# A minibinder for a Limisphaerales c-type cytochrome

The target is a c-type cytochrome from Limisphaerales.

Target sequence: MRQSVHMVIGIPPRSWALAVGVALAVSHASLHADGATLFQKNCAPCHGPKGKPNAKMVRLLGVRDLTQSRISEAEIERQILEGRLEGTRQVMPAFKESLKEAEVKALVQHVLGLRRQSR

Starting binder sequence: QKSKKMERLIIKVKADDGKEQKFVRQEMIVDDETPEKIKSLLEKILDDKLSKEEKDDALLEVAPYLSADIVVLLNKHLDSGVMSTVELERRLQ

Modelled complex:
């Protein structure tokens, strides 16, 4: 038996048509540049732009301060790939299905860099 | 049959910030009282008549049931007024 509950507030979201067909022969050389951009897109919404979460994100999701983290490079990679659970709740998303191996490695290096910059 | 039956609850959140649309789906197995609790808290979060403090409190109370992706989208709604829709679907087990 199925029940649906719908809640709509305000005007429905508009659709944005993005221009597609830009040449994608982008051969970015620097993994650092990719890592910084990937971090802002995928990680900063929770971790903050410099890896220091605001108090609200700490309260909502238990977001960890990346500048103070002492976990190994391998553990950083594992957490990016698998995410983090508290019980059955996914409090950090898993990225293994959405990021390529090279992108994950670039993020690992970026996170390590955040520790060095904060010293 | 009984008030403690387990149910499948599906939460779908769509958000549009003017640049990008995001769609997040979460599925969970909960007792039969939990969907109404979640629904009530989400209605508060999305109620333009409530203060920001009241909406923030509702988000904090519902957050333990929600994946990070949904929490982030709902928080963006509260902080910036990004237009969001939330759909709940219940299936009895």
């Amino acid at each position: 038996m199925r029940q649906s509950v719908h809640m709509v507030i305000g005007i429905p979201p508009r659709s944005w048509a993005l221009a597609v067909g830009v040449a994608l022969a982008v051969s970015h050389a620097s993994l650092h540049a990719d890592g910084a951009t990937l971090f802002q897109k995928n990680c900063a919404p929770c971790h903050g732009p410099k890896g220091k979460p605001n108090a609200k994100m700490v309260r909502l999701l238990g977001v960890r301060d990346l500048t103070q983290s002492r976990i190994s490079e391998a553990e950083i990679e594992r957490q990016i790939l698998e995410g983090r659970l508290e019980g059955t709740r996914q409090v950090m998303p898993a990225f293994k299905e959405s990021l390529k191996e090279a992108e994950v490695k670039a993020l690992v290096q970026h996170v390590l860099g955040l520790r060095r910059q904060s010293r | 049959q009984k008030s403690k039956k387990m149910e499948r609850l599906i939460i779908k959140v769509k958000a549009d910030d003017g640049k990008e649309q995001k769609f997040v789906r979460q599925e969970m197995i909960v007792d039969d009282e939990t969907p109404e609790k979640i629904k009530s808290l989400l209605e508060k979060i999305l109620d333009d008549k409530l203060s920001k403090e009241e909406k923030d409190d509702a988000l904090l109370e519902v957050a333990p049931y929600l994946s990070a992706d949904i929490v982030v989208l709902l928080n963006k709604h509260l902080d910036s007024g990004v237009m969001s829709t939330v759909e709940l679907e219940r299936r009895l087990q």

Every structure and binding outcome here is a computed prediction, not a measurement.

Design 1. Could swapping the binder's aspartate 47 to alanine and leucine 88 to threonine boost predicted binding? Asp47, in a loop, has no lasting contact, while Leu88, in strand 3, rests against the target's Met7. Result: No, predicted binding stays about level, and the starting design remains the incumbent, the best so far. Neither new residue holds on to the target, which suggests that the Met7 contact is dispensable.

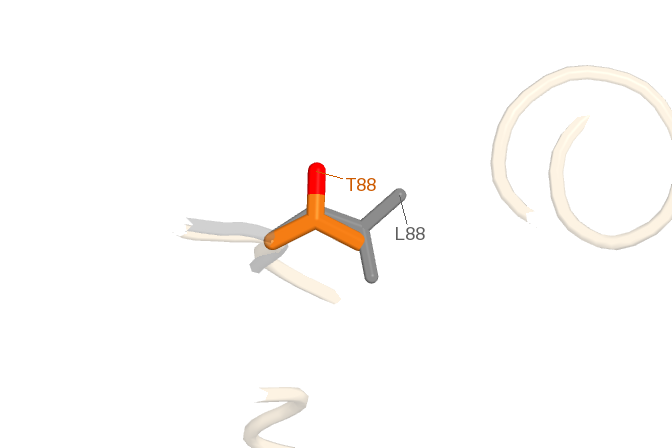
Leucine 88 to threonine, with the old binder overlaid on the new pose, the old side chain gray and the new one orange; target residues would be blue, but none is near enough to draw. Here and below, any dashes link polar atoms that lie close in one sampled model; some don't hold up in repeat predictions, and the text doesn't count them.

Design 2. Is alanine 63 to tyrosine with proline 64 to aspartate predicted to bind better or worse than the incumbent? In helix 2, Ala63 sits against the target's Leu60 and makes a backbone hydrogen bond to its Arg89, which Pro64 only grazes. Result: Far worse, by prediction. No reliable bound arrangement emerges. A tyrosine ring may not fit where a methyl group sat, though losing the rigid proline could also matter.

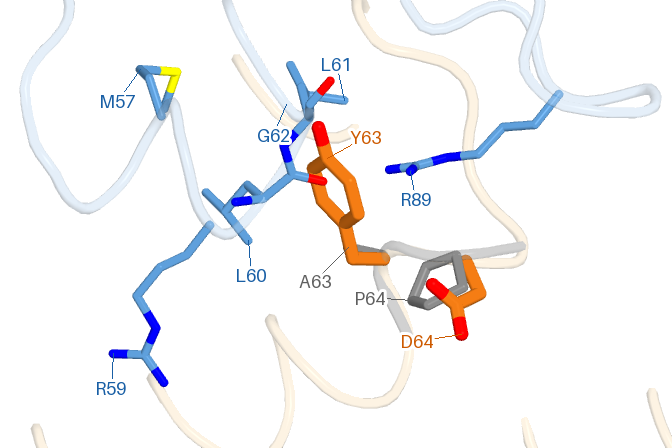
Alanine 63 to tyrosine and proline 64 to aspartate, overlaid on the earlier pose near the target's Leu60, Leu61 and Arg89.

Design 3. What do glycine 18 to leucine and lysine 52 to serine do to computed affinity? Gly18, in a loop, makes no regular contact, and Lys52, in helix 2, lies near the target's Lys56, another positive charge. Result: They leave predicted affinity about unchanged, and the incumbent stays. The pose moves, and neither new residue engages the target. The repulsion between the lysines may be weak, since both can bend away into water.

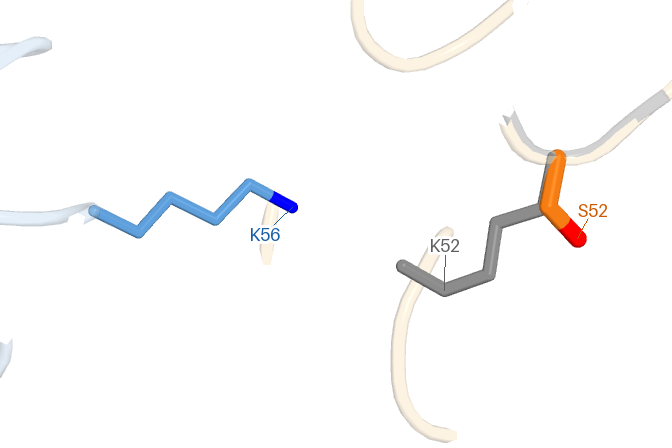
Lysine 52 to serine, with the target's Lys56.

Design 4. Is it true that aspartate 16 to glycine with valine 71 to serine is predicted to bind more poorly than the incumbent? Asp16, in strand 1, has no lasting contact, while Val71, in helix 3, nestles against the target's Leu60 and Leu61. Result: Yes, predicted binding is much weaker. Ser71 only brushes the target's Leu61 and Arg89, and the binder shifts, bringing its Asn75 against the target's Leu60. A small polar group probably covers the leucines poorly, though Gly16 may also loosen its strand.

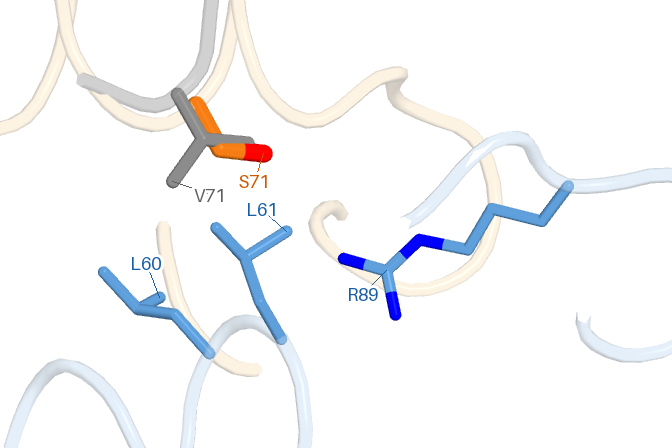
Valine 71 to serine, with the target's Leu60, Leu61 and Arg89.

Design 5. Would alanine 63 to phenylalanine and aspartate 79 to asparagine improve on the incumbent? Ala63 meets the target's Leu60 and Arg89, and Asp79, in helix 3, forms a salt bridge with the target's Lys56. Result: No, this is a large predicted setback. The complex cannot be placed with confidence. A ring at 63 again looks too bulky, but neutral asparagine also gives up a charge pair, so the causes cannot be separated.

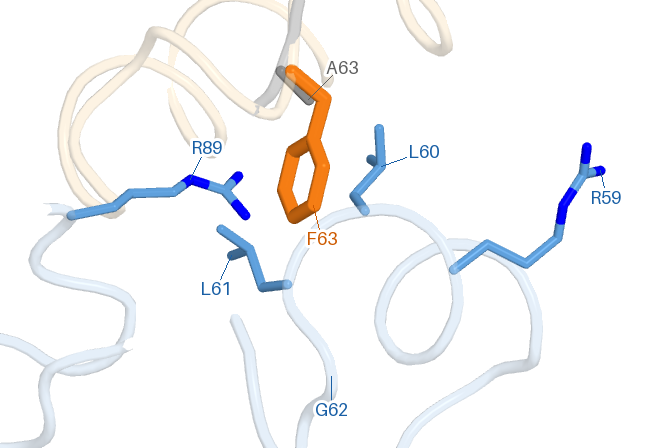
Alanine 63 to phenylalanine, overlaid on the earlier pose near the target's Leu60, Leu61 and Arg89.

Design 6. Could glycine 18 to tyrosine and glutamine 21 to histidine strengthen modelled binding? Neither Gly18 nor Gln21, in strand 2, keeps in touch with the target. Result: No, binding is expected to stay about level, and the incumbent holds. The new rings find no steady partner on the target either, so these positions seem to have little say in binding.

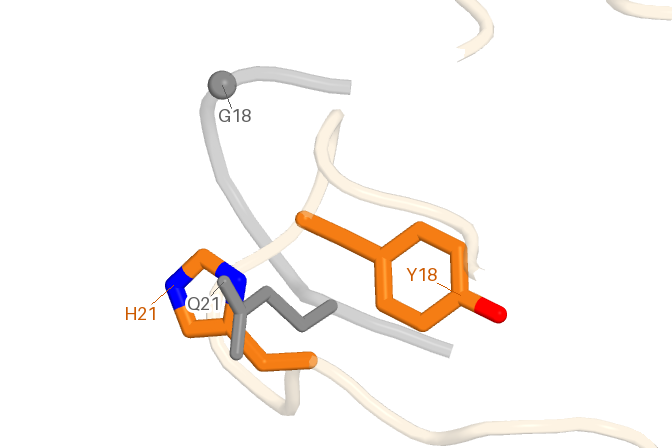
Glycine 18 to tyrosine and glutamine 21 to histidine, with the old binder overlaid on the new pose and no target residue in range.

Design 7. Is leucine 42 to glutamine with leucine 60 to valine expected to be a better or worse binder than the incumbent? Leu42, in helix 1, makes no regular contact. The binder's Leu60, in helix 2, leans on the target's Arg59 and Leu60. Result: Worse; predicted binding drops. Val60 keeps both partners, and in the shifted pose the binder's Asp57 gains a salt bridge to the target's Arg59. The shorter valine may bury less surface, or polar Gln42 may unsettle the binder's fold.

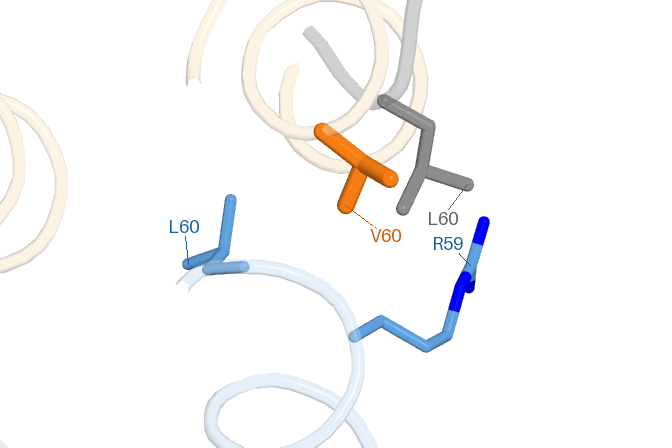
Leucine 60 to valine, with the target's Arg59 and Leu60.

Design 8. What happens to computed affinity with valine 71 to methionine and leucine 92 to phenylalanine? Val71 covers the target's Leu60 and Leu61, while Leu92, in strand 3, just skims the target's Met1. Result: The swaps lower predicted affinity. The pose changes, Met71 still meets both leucines, and Phe92 has no lasting contact. Being nonpolar may not be enough at 71, where a long, flexible chain could fit less snugly than a compact one.

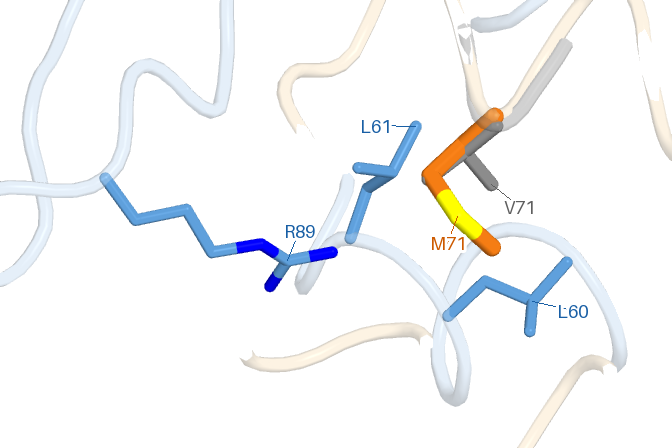
Valine 71 to methionine, with the target's Leu60, Leu61 and Arg89.

Design 9. Is valine 24 to alanine with valine 71 to isoleucine expected to bind more poorly than the incumbent? Val24, in strand 2, has no steady partner on the target, and Val71 lies against the target's leucine pair. Result: No, it is predicted to bind more strongly and becomes the incumbent, carrying both swaps forward. Ile71 keeps both leucine contacts, and the pose adjusts so that the binder's Pro64 gains a backbone hydrogen bond to the target's Arg89. Isoleucine retains valine's branched shape and adds one carbon, plausibly filling the space better. Ala24 makes no contact, but an indirect contribution is possible.

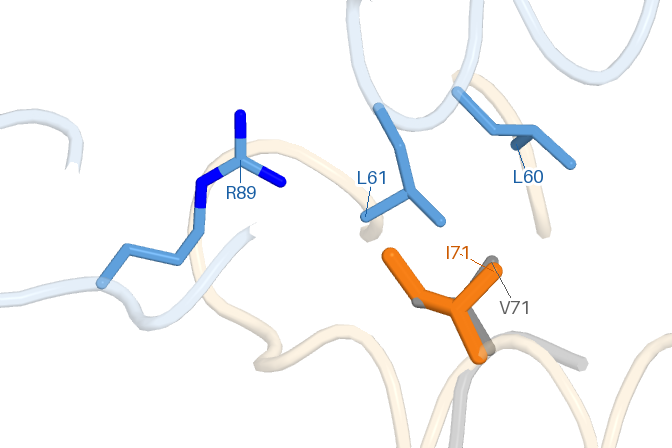
Valine 71 to isoleucine, with the target's Leu60, Leu61 and Arg89.

Design 10. Would leucine 66 to isoleucine and asparagine 75 to threonine improve predicted binding? Leu66, in the loop before helix 3, has a backbone hydrogen bond to the target's Arg89. Asn75, in that helix, hydrogen bonds to the target's Lys56 and rests on both Lys56 and Met57. Result: No, a predicted setback. The binder moves, Ile66 hardly reaches the target's Arg89, and Thr75 retains only the target's Met57. Two hydrogen bonds disappear, perhaps because isoleucine alters the loop and threonine is too short.

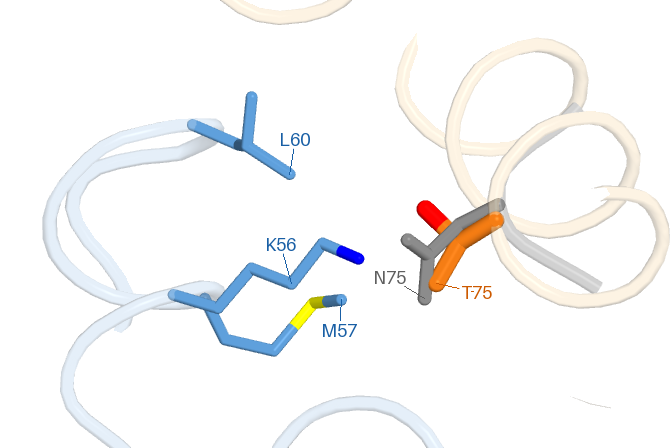
Asparagine 75 to threonine, with the old binder overlaid on the new pose beside the target's Lys56, Met57 and Leu60.

Design 11. Could alanine 63 to tryptophan and valine 72 to tryptophan boost modelled affinity? Ala63 sits by the target's Leu60 and Arg89, and Val72, in helix 3, lightly touches the target's Cys46. Result: No, predicted binding falls sharply. No trustworthy pose is found. Either tryptophan could be in the way, but tyrosine, phenylalanine and tryptophan at 63 have now all accompanied this outcome, which points to a lack of room there.

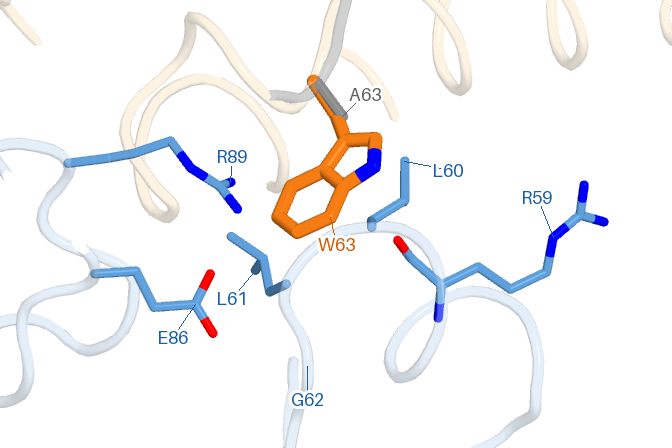
Alanine 63 to tryptophan, overlaid on the earlier pose near the target's Leu60, Leu61, Glu86 and Arg89.

Design 12. Is aspartate 56 to alanine with alanine 68 to leucine predicted to bind better or worse than the incumbent? Asp56, in helix 2, forms a salt bridge with the target's Lys56. Ala68, in helix 3, tucks against the target's Leu61, Val91 and Pro93 and shares a backbone-to-backbone hydrogen bond with its Gln90. Result: Much worse, as modelled. Ala56 loses the salt bridge. Leu68 adds packing against the target's Gln90 and Met92 but loses the hydrogen bond. As the pose shifts, the binder's Ala63 leaves the target's Leu60, its Pro64 stops bonding to the target's Arg89, and its Lys52 parts from the target's Lys56. Leucine may wedge the backbones apart, compounding the lost charge pair.

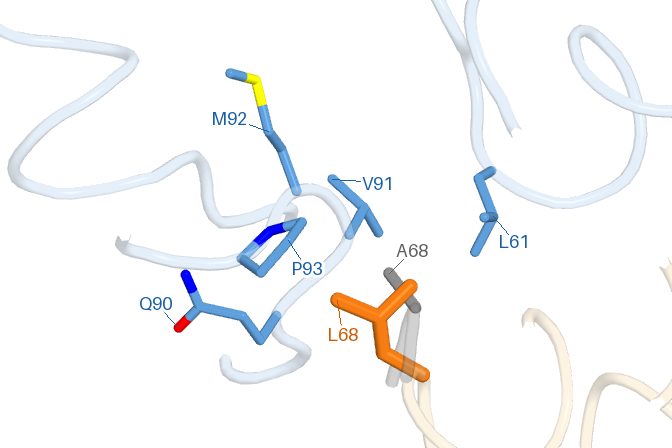
Alanine 68 to leucine, with the target's Leu61, Gln90, Val91, Met92 and Pro93.

Design 13. How do serine 67 to aspartate and aspartate 69 to asparagine affect computed affinity? Ser67, in the loop, lies against the target's Gln90, and Asp69, in helix 3, grazes the target's Pro93. Result: They raise predicted affinity, and both join the incumbent. In an adjusted pose, Asp67 keeps its contact with the target's Gln90 and adds a hydrogen bond to that residue's backbone, while Asn69 settles on the target's Pro93. Aspartate is a good hydrogen bond acceptor, and a neutral amide probably suits the nonpolar proline ring better than a charge does. Either swap or both may be responsible.

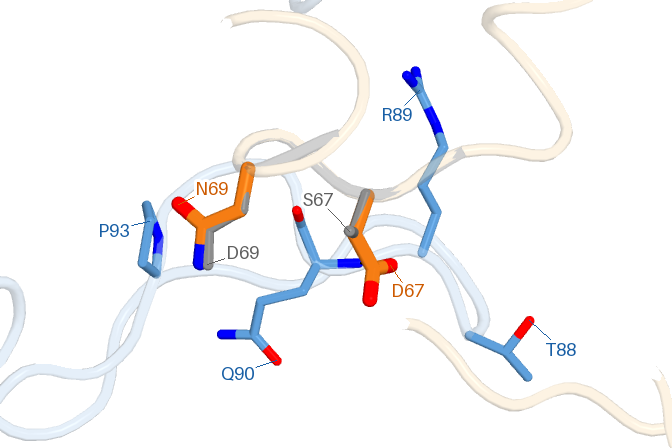
Serine 67 to aspartate and aspartate 69 to asparagine, with the old binder overlaid on the new pose beside the target's Thr88, Arg89, Gln90 and Pro93.

Design 14. Is lysine 55 to glutamine with leucine 60 to phenylalanine predicted to be a poorer binder than the incumbent? Lys55, in helix 2, has no lasting contact, and the binder's Leu60 rests on the target's Arg59 and Leu60. Result: No, it is expected to bind more strongly and takes over as incumbent with both swaps. The pose shifts, and Phe60 reaches the target's Lys56 as well as both earlier partners. A broad ring can cover the hydrocarbon stems of lysine and arginine, which would fit the poorer showing with valine here. Gln55 makes no contact, though removing a positive charge may help near this basic patch.

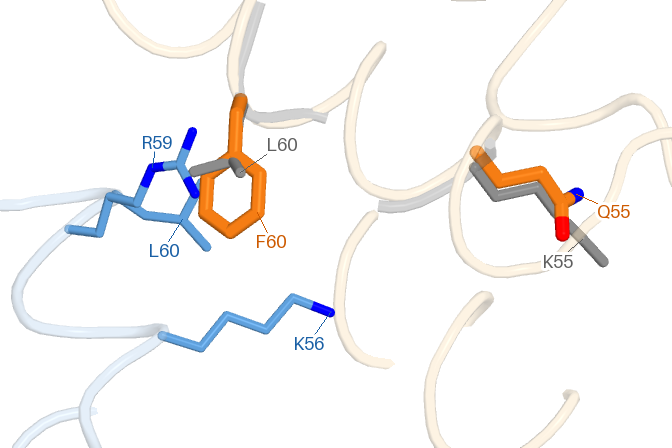
Leucine 60 to phenylalanine and lysine 55 to glutamine, with the target's Lys56, Arg59 and Leu60.

Design 15. Would tyrosine 65 to tryptophan and aspartate 67 to tyrosine be an improvement? Tyr65, ending helix 2, skims the target's Arg89, and Asp67 both touches the target's Gln90 and bonds to its backbone. Result: No, the predicted setback is large. The binder has no dependable placement. Tyrosine at 67 probably cannot reproduce aspartate's short-range hydrogen bond, and either larger side chain could crowd the target's strand.

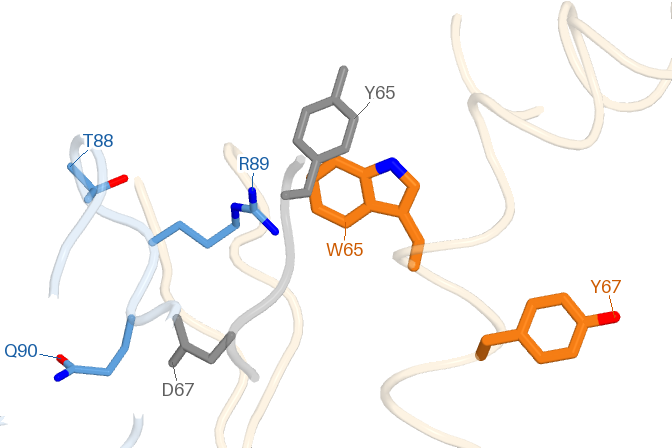
Aspartate 67 to tyrosine and tyrosine 65 to tryptophan, overlaid on the earlier pose near the target's Thr88, Arg89 and Gln90.

Design 16. Could aspartate 56 to serine and isoleucine 71 to phenylalanine tighten modelled binding? Asp56 pairs with the target's Lys56, and Ile71 fits against the target's Leu60 and Leu61. Result: No, predicted binding is greatly reduced. The pose becomes uncertain. Serine cannot form the salt bridge, and a ring may overfill a space that suits valine and isoleucine.

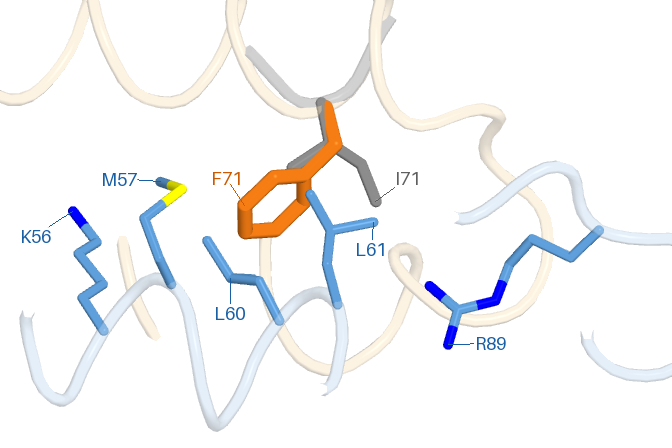
Isoleucine 71 to phenylalanine, overlaid on the earlier pose near the target's Lys56, Met57, Leu60 and Leu61.

Design 17. Is aspartate 56 to proline with isoleucine 71 to glutamate expected to be better or worse than the incumbent? Again, Asp56 meets the target's Lys56 and Ile71 its two leucines. Result: Far worse; predicted binding plunges. No convincing complex appears. Proline removes the charge and may kink helix 2, while glutamate would bring a charge to a greasy surface. Either could be enough.

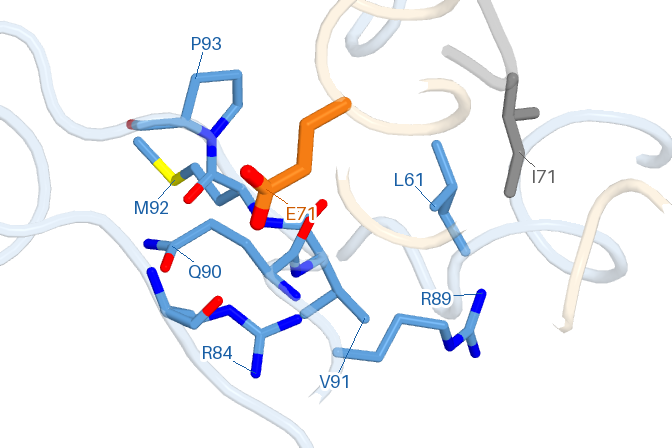
Isoleucine 71 to glutamate, overlaid on the earlier pose near the target's Leu61, Arg89, Val91 and Pro93.

Design 18. What do aspartate 17 to isoleucine and methionine 28 to glutamine do to computed affinity? Neither Asp17, in a loop, nor Met28, in strand 2, has a steady contact with the target. Result: They lower predicted affinity greatly, so the incumbent stays. The new residues have no such contact either, leaving the drop unexplained by the interface. A disturbed binder fold is one possibility.

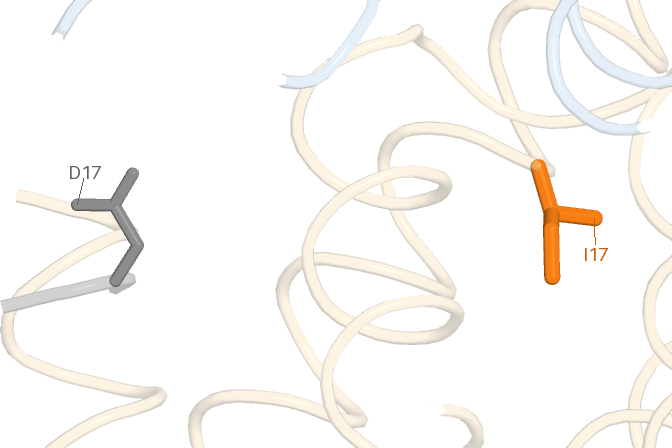
Aspartate 17 to isoleucine, with the old binder overlaid on the new pose and no target residue in range.

The best overall is design 14, which has a confidently modelled interface and is predicted to bind far better than the start. It carries valine 24 to alanine, lysine 55 to glutamine, leucine 60 to phenylalanine, serine 67 to aspartate, aspartate 69 to asparagine and valine 71 to isoleucine.

Final binder sequence: QKSKKMERLIIKVKADDGKEQKFARQEMIVDDETPEKIKSLLEKILDDKLSKEEQDDALFEVAPYLDANIIVLLNKHLDSGVMSTVELERRLQ

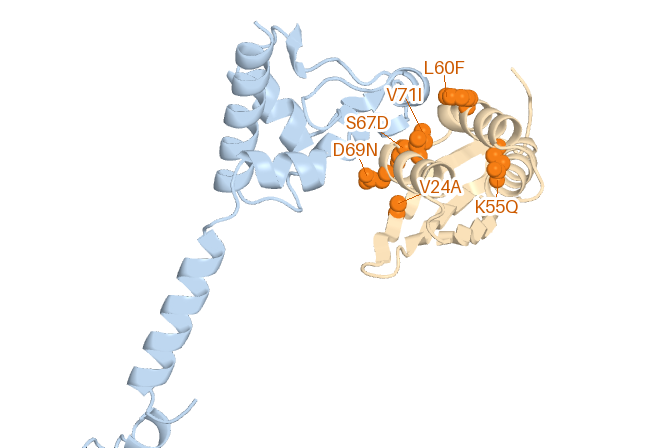
The whole final complex, with the target pale blue, the binder pale orange and the side chains that differ from the start as orange spheres.

What does this target want from a binder? Swaps come in pairs, so each preference is an inference. The predictions favor nonpolar cover for the target's Leu60 and Leu61: the binder's Leu59, a broad ring at 60 and a compact, branched residue at 71, ideally isoleucine. Around the target's Lys56, they favor the binder's Asp56 and Asp79 for salt bridges and Asn75 for a hydrogen bond. Along the target's Arg89 to Pro93, they favor small alanines at binder positions 63 and 68, which let the backbone approach and bond, with Asp67 as an acceptor and neutral Asn69 against the proline.

In the binder, the predictions argue against rings at 63 or 67, extra bulk at 68, a smaller residue at 60, and polar, long or aromatic side chains at 71. They also discourage giving up the partners of the target's Lys56, or assuming that a position without contacts is free to change.